The surface that the binder covers is mostly helical, with lysines and arginines set among hydrophobic side chains and a short loop at one edge. It belongs to the pentacotripeptide-repeat region of a PRORP domain-containing protein from flowering plants (Mesangiospermae).

Target sequence: MEERGISPSKVTYTILIDTFVRSGNMEKAFELHSSMEKSGLTTDVYTYGVLIHGLCITGNMKDALKLFRVMSEKQLNPNDVIYNTMIYGYCKQGSSYRALRLLKEMQDNGMVPNIASYALTIDILCKDGKLLEAEDMLAKMLGSGMKPSDSIYSTISKAKHKDILKVDIME

The starting design, an 80-residue minibinder: PSEKQKELFEVEEALDDAFEKNPEVYKEYEKVVKKARKAGGSKGIEIIIKILEEKLPEIYKENKGKIIEYLNKYVLSKAQ

Here is the predicted structure of the unmutated complex.
């Protein structure tokens, strides 16, 4: 493409990057991203989102967070889709702390996490024995006008019941 | 990413690793951050540094010059 005096557009680079991300070839996706920037084309929120999504689904959450922070340094604000993607990635890895921290950051920036982000974060908080944090998340979910599923209530109720039994046994 | 941004990543990862391993320290840290956000400015920074030096002395020691910038950019910039 470049050899023949035709430079790929930003749209063309983004489509190719997305194609390689979807095929699981992150190495090629980042080679194309590097070529895009060397061609003088700036990376936008959508292209960062594609790369971050690929890193999250392959479990590379450190690299995902690095790109996420680079967006802010380049005066690009991550949107709600990118935040929810990161939270999903941390929940998938069972990192209740990192999922919770990023969910709180999303809220502090005036965005509302989606139902899946709340549900997954509540589930891993309960699994980690962080019942107070899970109940706080439920309260925030309700306060934003969302309808929690029965499974969220069941998860918290089971965690509450387990704590009560634990105290009785220890006495 | 700039050299400064790389340093901020290192501070962020060190704190996240420590807080994940030490949930009671994180719980206390969160209370202190809330207080620091109310105080604001250099007073807010001082309050947070005090608990980091007390509870996470090795991370504080290793990141002394970077911690203030990290706190201003990612922790106190969300003050209400």
């Amino acid at each position: 493409m470049e050899e023949r005096g035709i430079s790929p557009s930003k749209v063309t680079y983004t489509i190719l990057i997305d194609t390689f991300v979807r095929s699981g070839n992150m190495e090629k996706a980042f080679e194309l991203h590097s070529s895009m920037e060397k061609s003088g084309l700036t990376t936008d929120v959508y292209t960062y989102g594609v790369l971050i999504h690929g890193l999250c689904i392959t479990g590379n959450m450190k690299d995902a967070l690095k790109l996420f922070r680079v967006m802010s340094e380049k005066q690009l604000n991550p949107n709600d889709v990118i935040y929810n993607t990161m939270i999903y990635g941390y929940c998938k890895q069972g990192s209740s702390y990192r999922a919770l921290r990023l969910l709180k950051e999303m809220q502090d920036n005036g965005m509302v996490p989606n139902i899946a982000s709340y549900a997954l974060t509540i589930d891993i908080l309960c699994k980690d024995g962080k019942l107070l944090e899970a109940e706080d998340m439920l309260a925030k979910m309700l306060g934003s006008g969302m309808k929690p599923s029965d499974s969220i209530y069941s998860t918290i109720s089971k965690a509450k019941h387990k704590d009560i039994l634990k105290v009785d046994i220890m006495e | 990413p700039s050299e400064k941004q790389k340093e901020l990543f290192e501070v962020e990862e060190a704190l996240d690793d420590a807080f994940e391993k030490n949930p009671e320290v994180y719980k206390e840290y969160e209370k202190v951050v809330k207080k620091a956000r109310k105080a604001g400015g250099s007073k807010g920074i001082e309050i947070i540094i005090k608990i980091l030096e007390e509870k996470l002395p090795e991370i504080y020691k290793e990141n002394k010059g970077k911690i203030i910038e990290y706190l201003n950019k990612y922790v106190l910039s969300k003050a209400q």

Structures and binding outcomes alike are predictions, drawn from a modelled interface and never measured. The binder lays its first helix across the target's Lys62, Lys66, Arg69, Tyr97, Arg98 and Arg101. Below, mutated residues always belong to the binder, and the residues they touch belong to the target.

The first mutant has glutamate in place of Asp16 and glutamine in place of Phe19. Both original residues rest against Tyr97, and Asp16 also hydrogen-bonds to it and pairs with Arg101. Carrying these mutations, the binder is predicted to attach far less firmly than the starting design. No reliable pose emerges, so the contacts cannot tell us why.

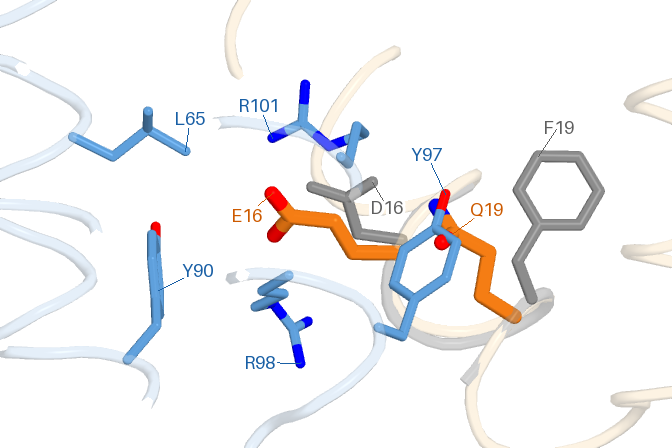
Glutamate in place of Asp16 and glutamine in place of Phe19, laid onto the earlier pose near the target's Tyr97 and Arg101, with old side chains gray, new ones orange and target residues blue. In every panel, a dashed line is a polar contact in that particular model; the text follows the consensus of the predictions, so the two can differ.

Next come methionine in place of Phe9, which lies against Lys66, Arg69 and Val70, and glutamate in place of Arg37, which grazes Asp108. In the model, the pair seems to hurt binding. Glu37 gains a salt bridge to Lys104, but Met9 misses Val70, and the binder's Lys78 loses its bridge to Glu105. A flexible methionine may cover this patch less well than a ring.

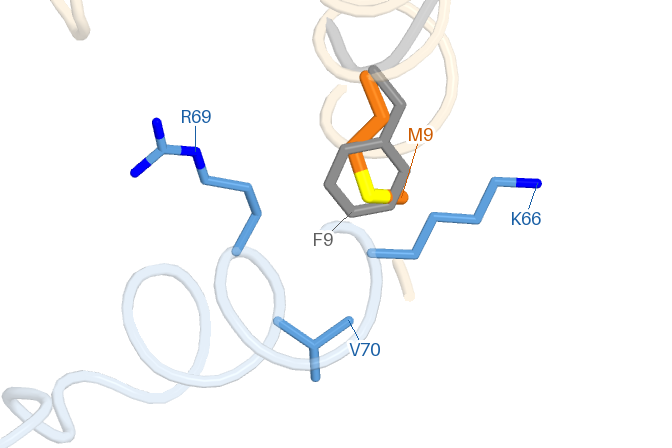
Methionine in place of Phe9, beside the target's Lys66, Arg69 and Val70.

Now take alanine in place of Glu13 and leucine in place of Arg37. Glu13 leans on Lys62 and forms a salt bridge with Arg98, while Arg37 only brushes the target. With these mutations, the complex is expected to form far less readily, and the binder cannot be placed with confidence. Stripping position 13 to a methyl group is a plausible cause, though it is not tested alone.

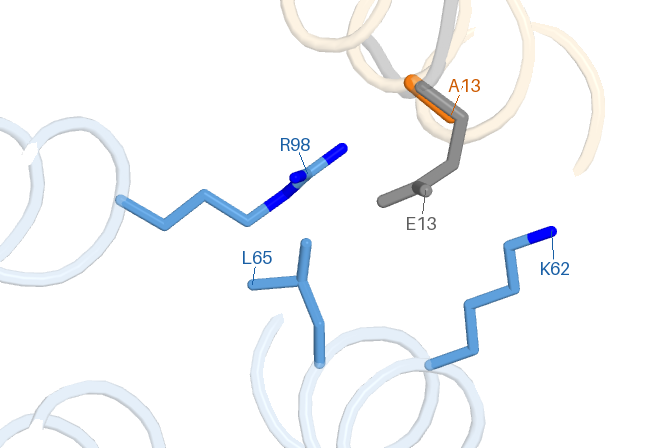
Alanine in place of Glu13, laid onto the earlier pose near the target's Lys62, Leu65 and Arg98.

Another mutant has isoleucine in place of Phe9 and arginine in place of both Lys73 and Tyr74. Phe9 covers Lys66, Arg69 and Val70, Tyr74 touches Arg69, and the binder's Lys73 has no lasting partner. Predicted binding strength is lower than for the starting design, still the best so far. Ile9, like methionine, fails to reach Val70, and Arg74 brings a positive charge close to Arg69. Either could contribute.

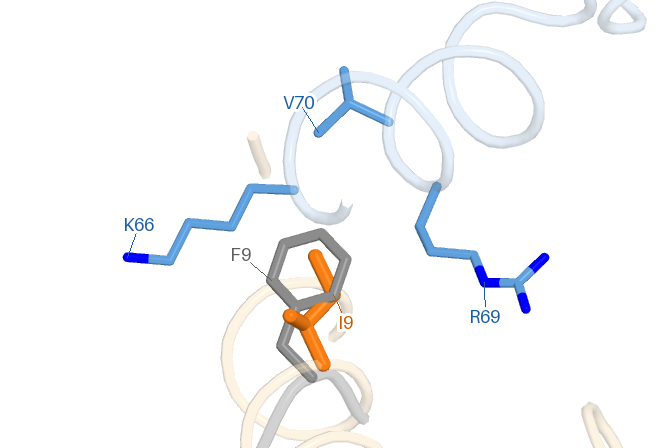
Isoleucine in place of Phe9, beside the target's Lys66, Arg69 and Val70.

Consider phenylalanine in place of Gln5, which touches the target's Glu73, and tryptophan in place of Glu13, the partner of Lys62 and Arg98. These yield a binder predicted to grip far more firmly, and both are carried forward. Phe5 spreads over Lys66, Arg69, Val70 and Glu73, while Trp13 lies against Met61, Lys62, Leu65 and Arg98. The binder's Glu10 also picks up a salt bridge to Lys62. Lysine and arginine have long hydrocarbon stems, and covering these and their hydrophobic neighbours with rings probably outweighs the salt bridge given up at position 13.

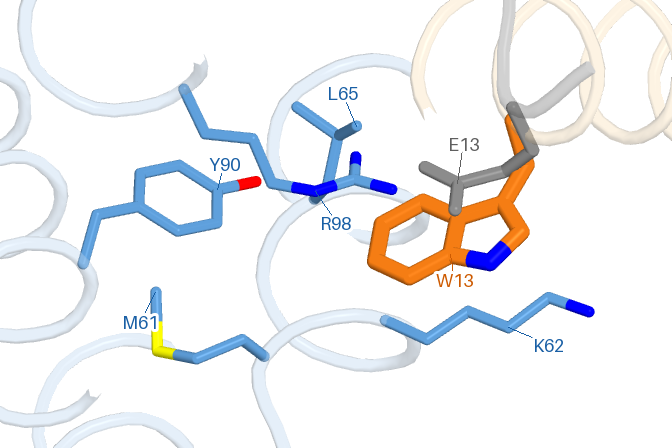
Tryptophan in place of Glu13, among the target's Met61, Lys62, Leu65 and Arg98.

On this new background come glutamate in place of Lys6 and arginine in place of Tyr74, neither of which now keeps a regular hold on the target. Carrying them, the binder is expected to attach more firmly, and the mutant becomes the best design so far. Glu6 forms a salt bridge with Lys66, while Arg74 rests against Arg69 despite their like charges. The charge reversal at position 6 is the easier explanation, but the two effects are not separated.

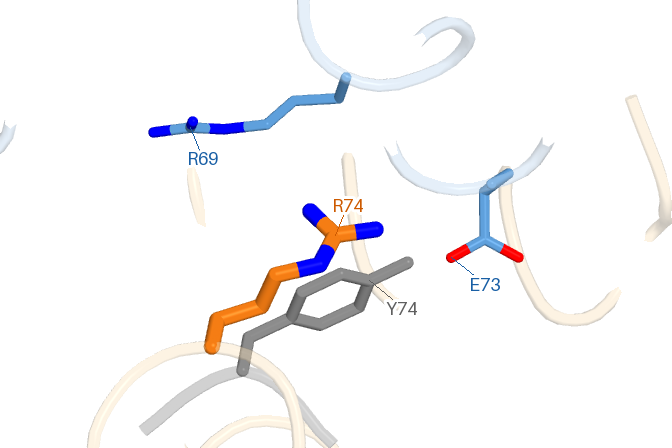
Arginine in place of Tyr74, near the target's Arg69 and Glu73.

The following mutant has glutamate in place of both Phe9 and Trp13, and phenylalanine in place of Arg74. Phe9 now lies on Lys62, Leu65 and Lys66, Trp13 spans Met61, Lys62, Leu65 and Arg98, and Arg74 meets Arg69. The combination seems to hurt predicted binding severely, leaving no dependable pose. Even on a positive surface, added negative charge is apparently a poor exchange for the rings around Leu65.

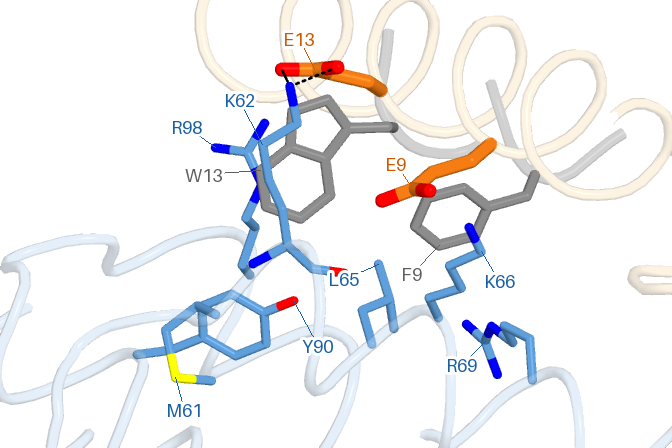
Glutamate in place of Trp13 and Phe9, with the target's Met61, Lys62, Leu65, Lys66 and Arg98.

Now try phenylalanine in place of Glu6, with asparagine in place of both Phe9 and Glu12. The glutamates pair with Lys66 and Arg69 respectively, and Phe9 covers Leu65 and the neighbouring lysines. The modelled complex forms far less readily, and its arrangement is uncertain. Removing the charges and the ring together may be more than a new ring at position 6 can offset.

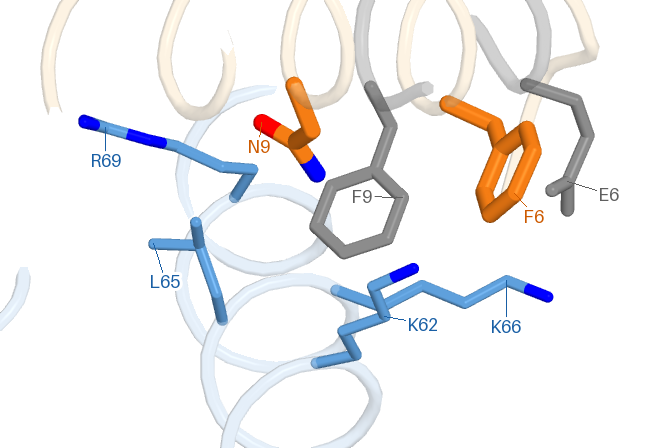
Asparagine in place of Phe9 and phenylalanine in place of Glu6, near the target's Lys62, Leu65 and Lys66.

Next are glutamine in place of Phe9, tyrosine in place of Asp16 and asparagine in place of Glu20. Phe9 sits over Leu65, Asp16 bridges Arg98 and Arg101, and Glu20 hydrogen-bonds to the backbone of Ser96, Tyr97 and Arg98. Computed binding strength falls far below that of the best design so far. With no trustworthy pose, we can only suspect the combined loss of hydrophobic cover and negative charge.

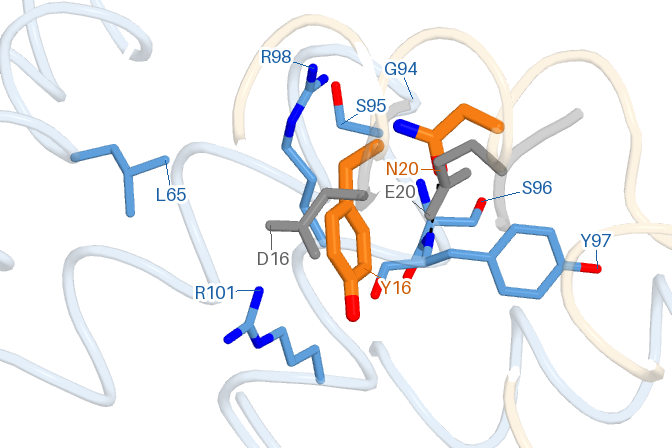
Asparagine in place of Glu20 and tyrosine in place of Asp16, near the target's Ser96, Tyr97, Arg98 and Arg101.

Isoleucine in place of Phe9 and phenylalanine in place of Trp13 alter the rings that share Lys62 and Leu65. They yield a binder expected to grip less firmly. Ile9 shifts to Lys66 and Arg69, Phe13 reaches neither Met61 nor Arg98, and the binder's Glu10 lets go of Lys62. Both replacements are hydrophobic, which suggests that size and shape matter too.

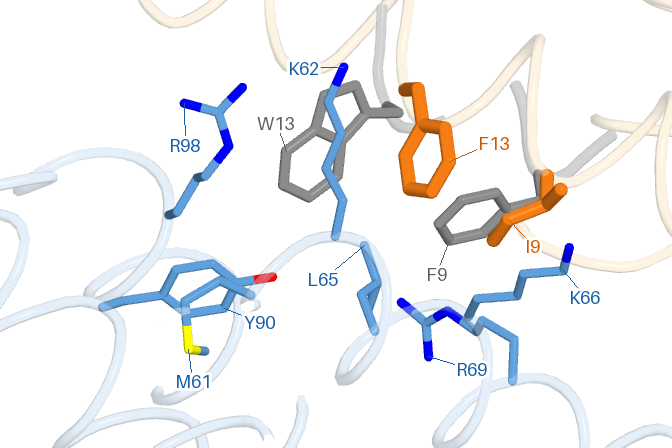
Phenylalanine in place of Trp13 and isoleucine in place of Phe9, with the target's Met61, Lys62, Leu65 and Arg69.

Aspartate in place of Glu12 and histidine in place of Arg74 change residues that both touch Arg69, the glutamate through a salt bridge. So altered, the binder is predicted to attach less firmly. Neither new side chain stays in touch with the target. Aspartate keeps the charge but is one carbon shorter, probably too short to reach Arg69.

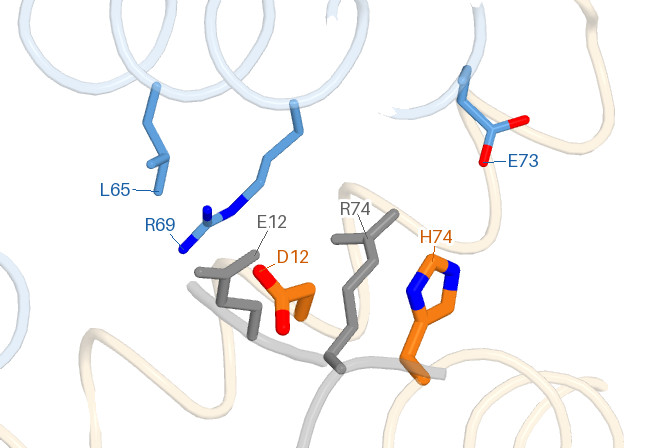
Aspartate in place of Glu12 and histidine in place of Arg74, near the target's Leu65, Arg69 and Glu73.

Now come isoleucine in place of Phe5, threonine in place of Glu20 and lysine in place of Gln80. Phe5 covers the patch around Val70, Glu20 holds the backbone around Tyr97, and Gln80 is free of the target. In the model, this set seems to hurt binding greatly. Ile5 retains only the target's Glu73, and Thr20 trades the backbone bonds for a hydrogen bond to Arg101. The loosening at either end of the helix could be responsible.

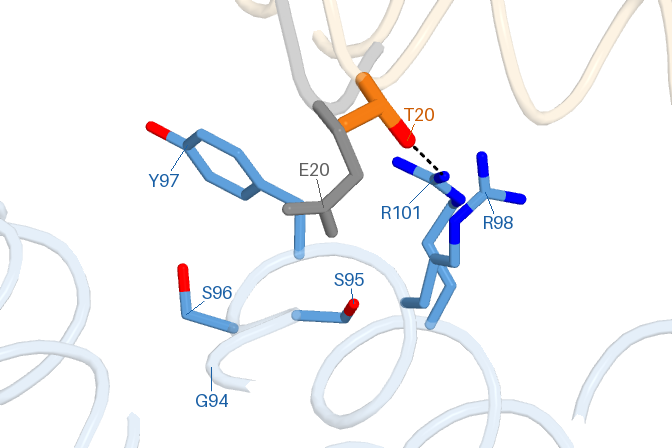
Threonine in place of Glu20, near the target's Ser96, Tyr97, Arg98 and Arg101.

Histidine in place of Phe5 and aspartate in place of Glu20 revisit those contacts around Val70 and Tyr97. The complex is predicted to form far less readily. His5 hydrogen-bonds to the target's Glu73 but misses Lys66, while Asp20 leaves the backbone to pair with Arg98 and Arg101. These new polar contacts apparently do not make up for what is lost.

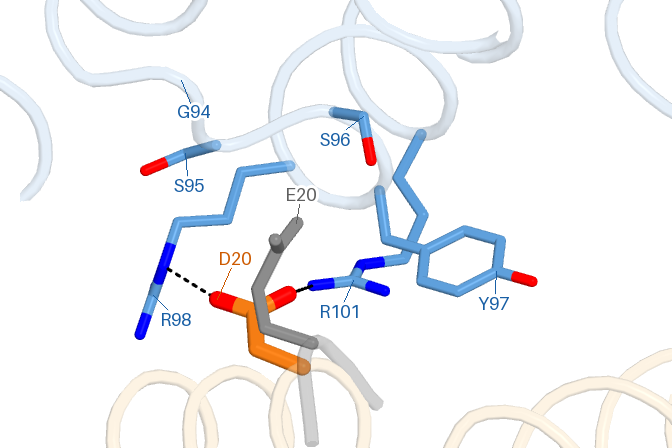
Aspartate in place of Glu20, near the target's Ser96, Tyr97, Arg98 and Arg101.

Another mutant has serine in place of both Glu20 and Glu30, and glutamine in place of Arg37. Glu20 binds the backbone around Tyr97, Glu30 skims Lys104, and Arg37 now pairs with Asp108. Predicted binding strength is about level with the best design so far, which is retained. Ser20 hydrogen-bonds to Arg101, as threonine does, and the other new residues stand clear. Glu20's backbone bonds therefore look dispensable, hinting that losing Phe5 is the larger problem in the previous two mutants.

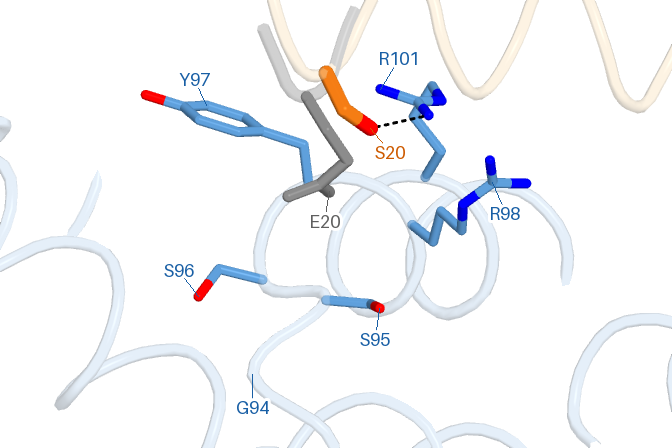
Serine in place of Glu20, near the target's Ser96, Tyr97, Arg98 and Arg101.

Methionine in place of Asp17 and leucine in place of Lys78 replace a salt-bridge partner of Arg98 and a hydrogen-bond partner of Asn109. They yield a binder computed to grip far less firmly. The pose shifts, neither new residue settles against the target, and the binder's Asp16 also loses its bridge to Arg98. These polar links may help position the binder, though hydrophobic replacements could also favor a different placement.

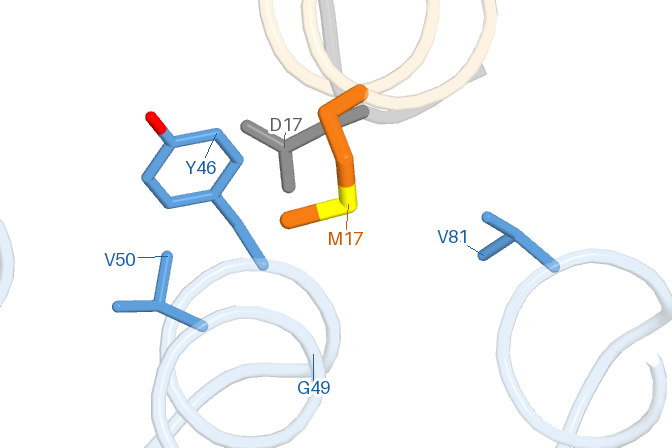
Methionine in place of Asp17, with the old binder laid onto the new pose and the target's Tyr46, Gly49, Val50 and Val81 drawn.

Consider glutamate in place of Asp16, leucine in place of Phe19 and alanine in place of Ile68. Asp16 pairs with Arg98 and Arg101, Phe19 leans on Arg101, and Ile68 lies outside the interface. Carrying these, the binder is predicted to attach more firmly, and all three are kept. Glu16 preserves both salt bridges, Leu19 lightly brushes Tyr97 and Arg101, and Ala68 makes no lasting contact. The backbone of the binder's Trp13 gains a hydrogen bond to Arg98, while its Asp17 releases that arginine. The contacts do not clearly explain the gain. Glu16 also appears in the first mutant, so its value probably depends on its surroundings.

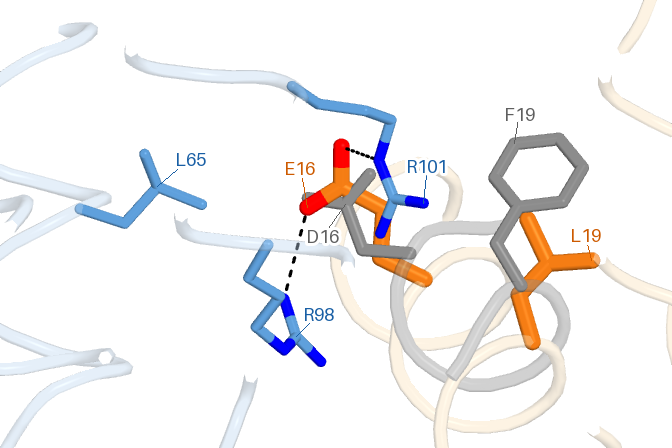
Glutamate in place of Asp16 and leucine in place of Phe19, near the target's Leu65, Arg98 and Arg101.

Now take lysine in place of Glu10, aspartate in place of Glu16 and phenylalanine in place of Leu19. Glu10 pairs with Lys62, Glu16 bridges Arg98 and Arg101, and Leu19 makes only glancing contact. Together they seem to hurt modelled binding. Lys10 finds no partner, Asp16 keeps a salt bridge only to Arg101, and Phe19 just grazes Tyr97. Weaker charge pairing is the likely reason.

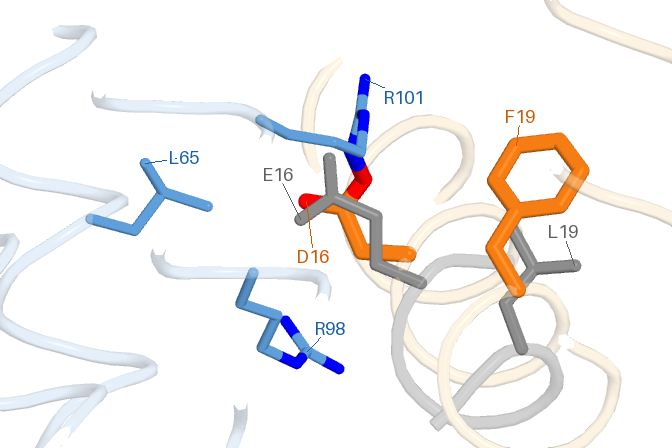
Aspartate in place of Glu16 and phenylalanine in place of Leu19, near the target's Leu65, Arg98 and Arg101.

The best design overall thus carries Phe5, Glu6, Trp13, Glu16, Leu19, Ala68 and Arg74. Its interface is modelled with confidence, and it is predicted to bind far better than the starting design.

Final sequence: PSEKFEELFEVEWALEDALEKNPEVYKEYEKVVKKARKAGGSKGIEIIIKILEEKLPEIYKENKGKIAEYLNKRVLSKAQ

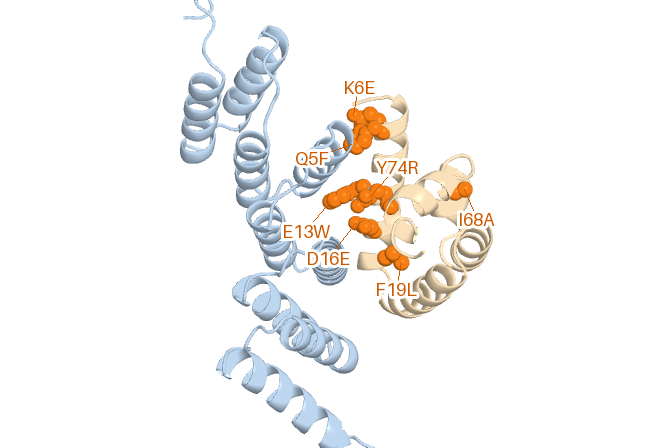
The whole final complex, with the target pale blue, the binder pale orange and the side chains that differ from the start as orange spheres.

For this target, the predictions favor a stripe of large aromatic side chains along the binder's first helix. Phenylalanine at position 5 covers the target's Val70 and the stems of Lys66 and Arg69, phenylalanine at 9 covers Leu65 and its neighbouring lysines, and tryptophan at 13 reaches from Met61 to Arg98. Flanking them, glutamates at binder positions 6, 10, 12 and 16 meet the target's Lys66, Lys62, Arg69 and the Arg98–Arg101 pair, respectively. Position 20 can tolerate serine, at least alongside the mutations tried with it.

The predictions disfavor smaller or polar replacements for the rings, shortening or reversing those acidic side chains, and making binder positions 17 and 78 hydrophobic together. Since every mutant combines mutations, these preferences are firmer as a pattern than at any single position.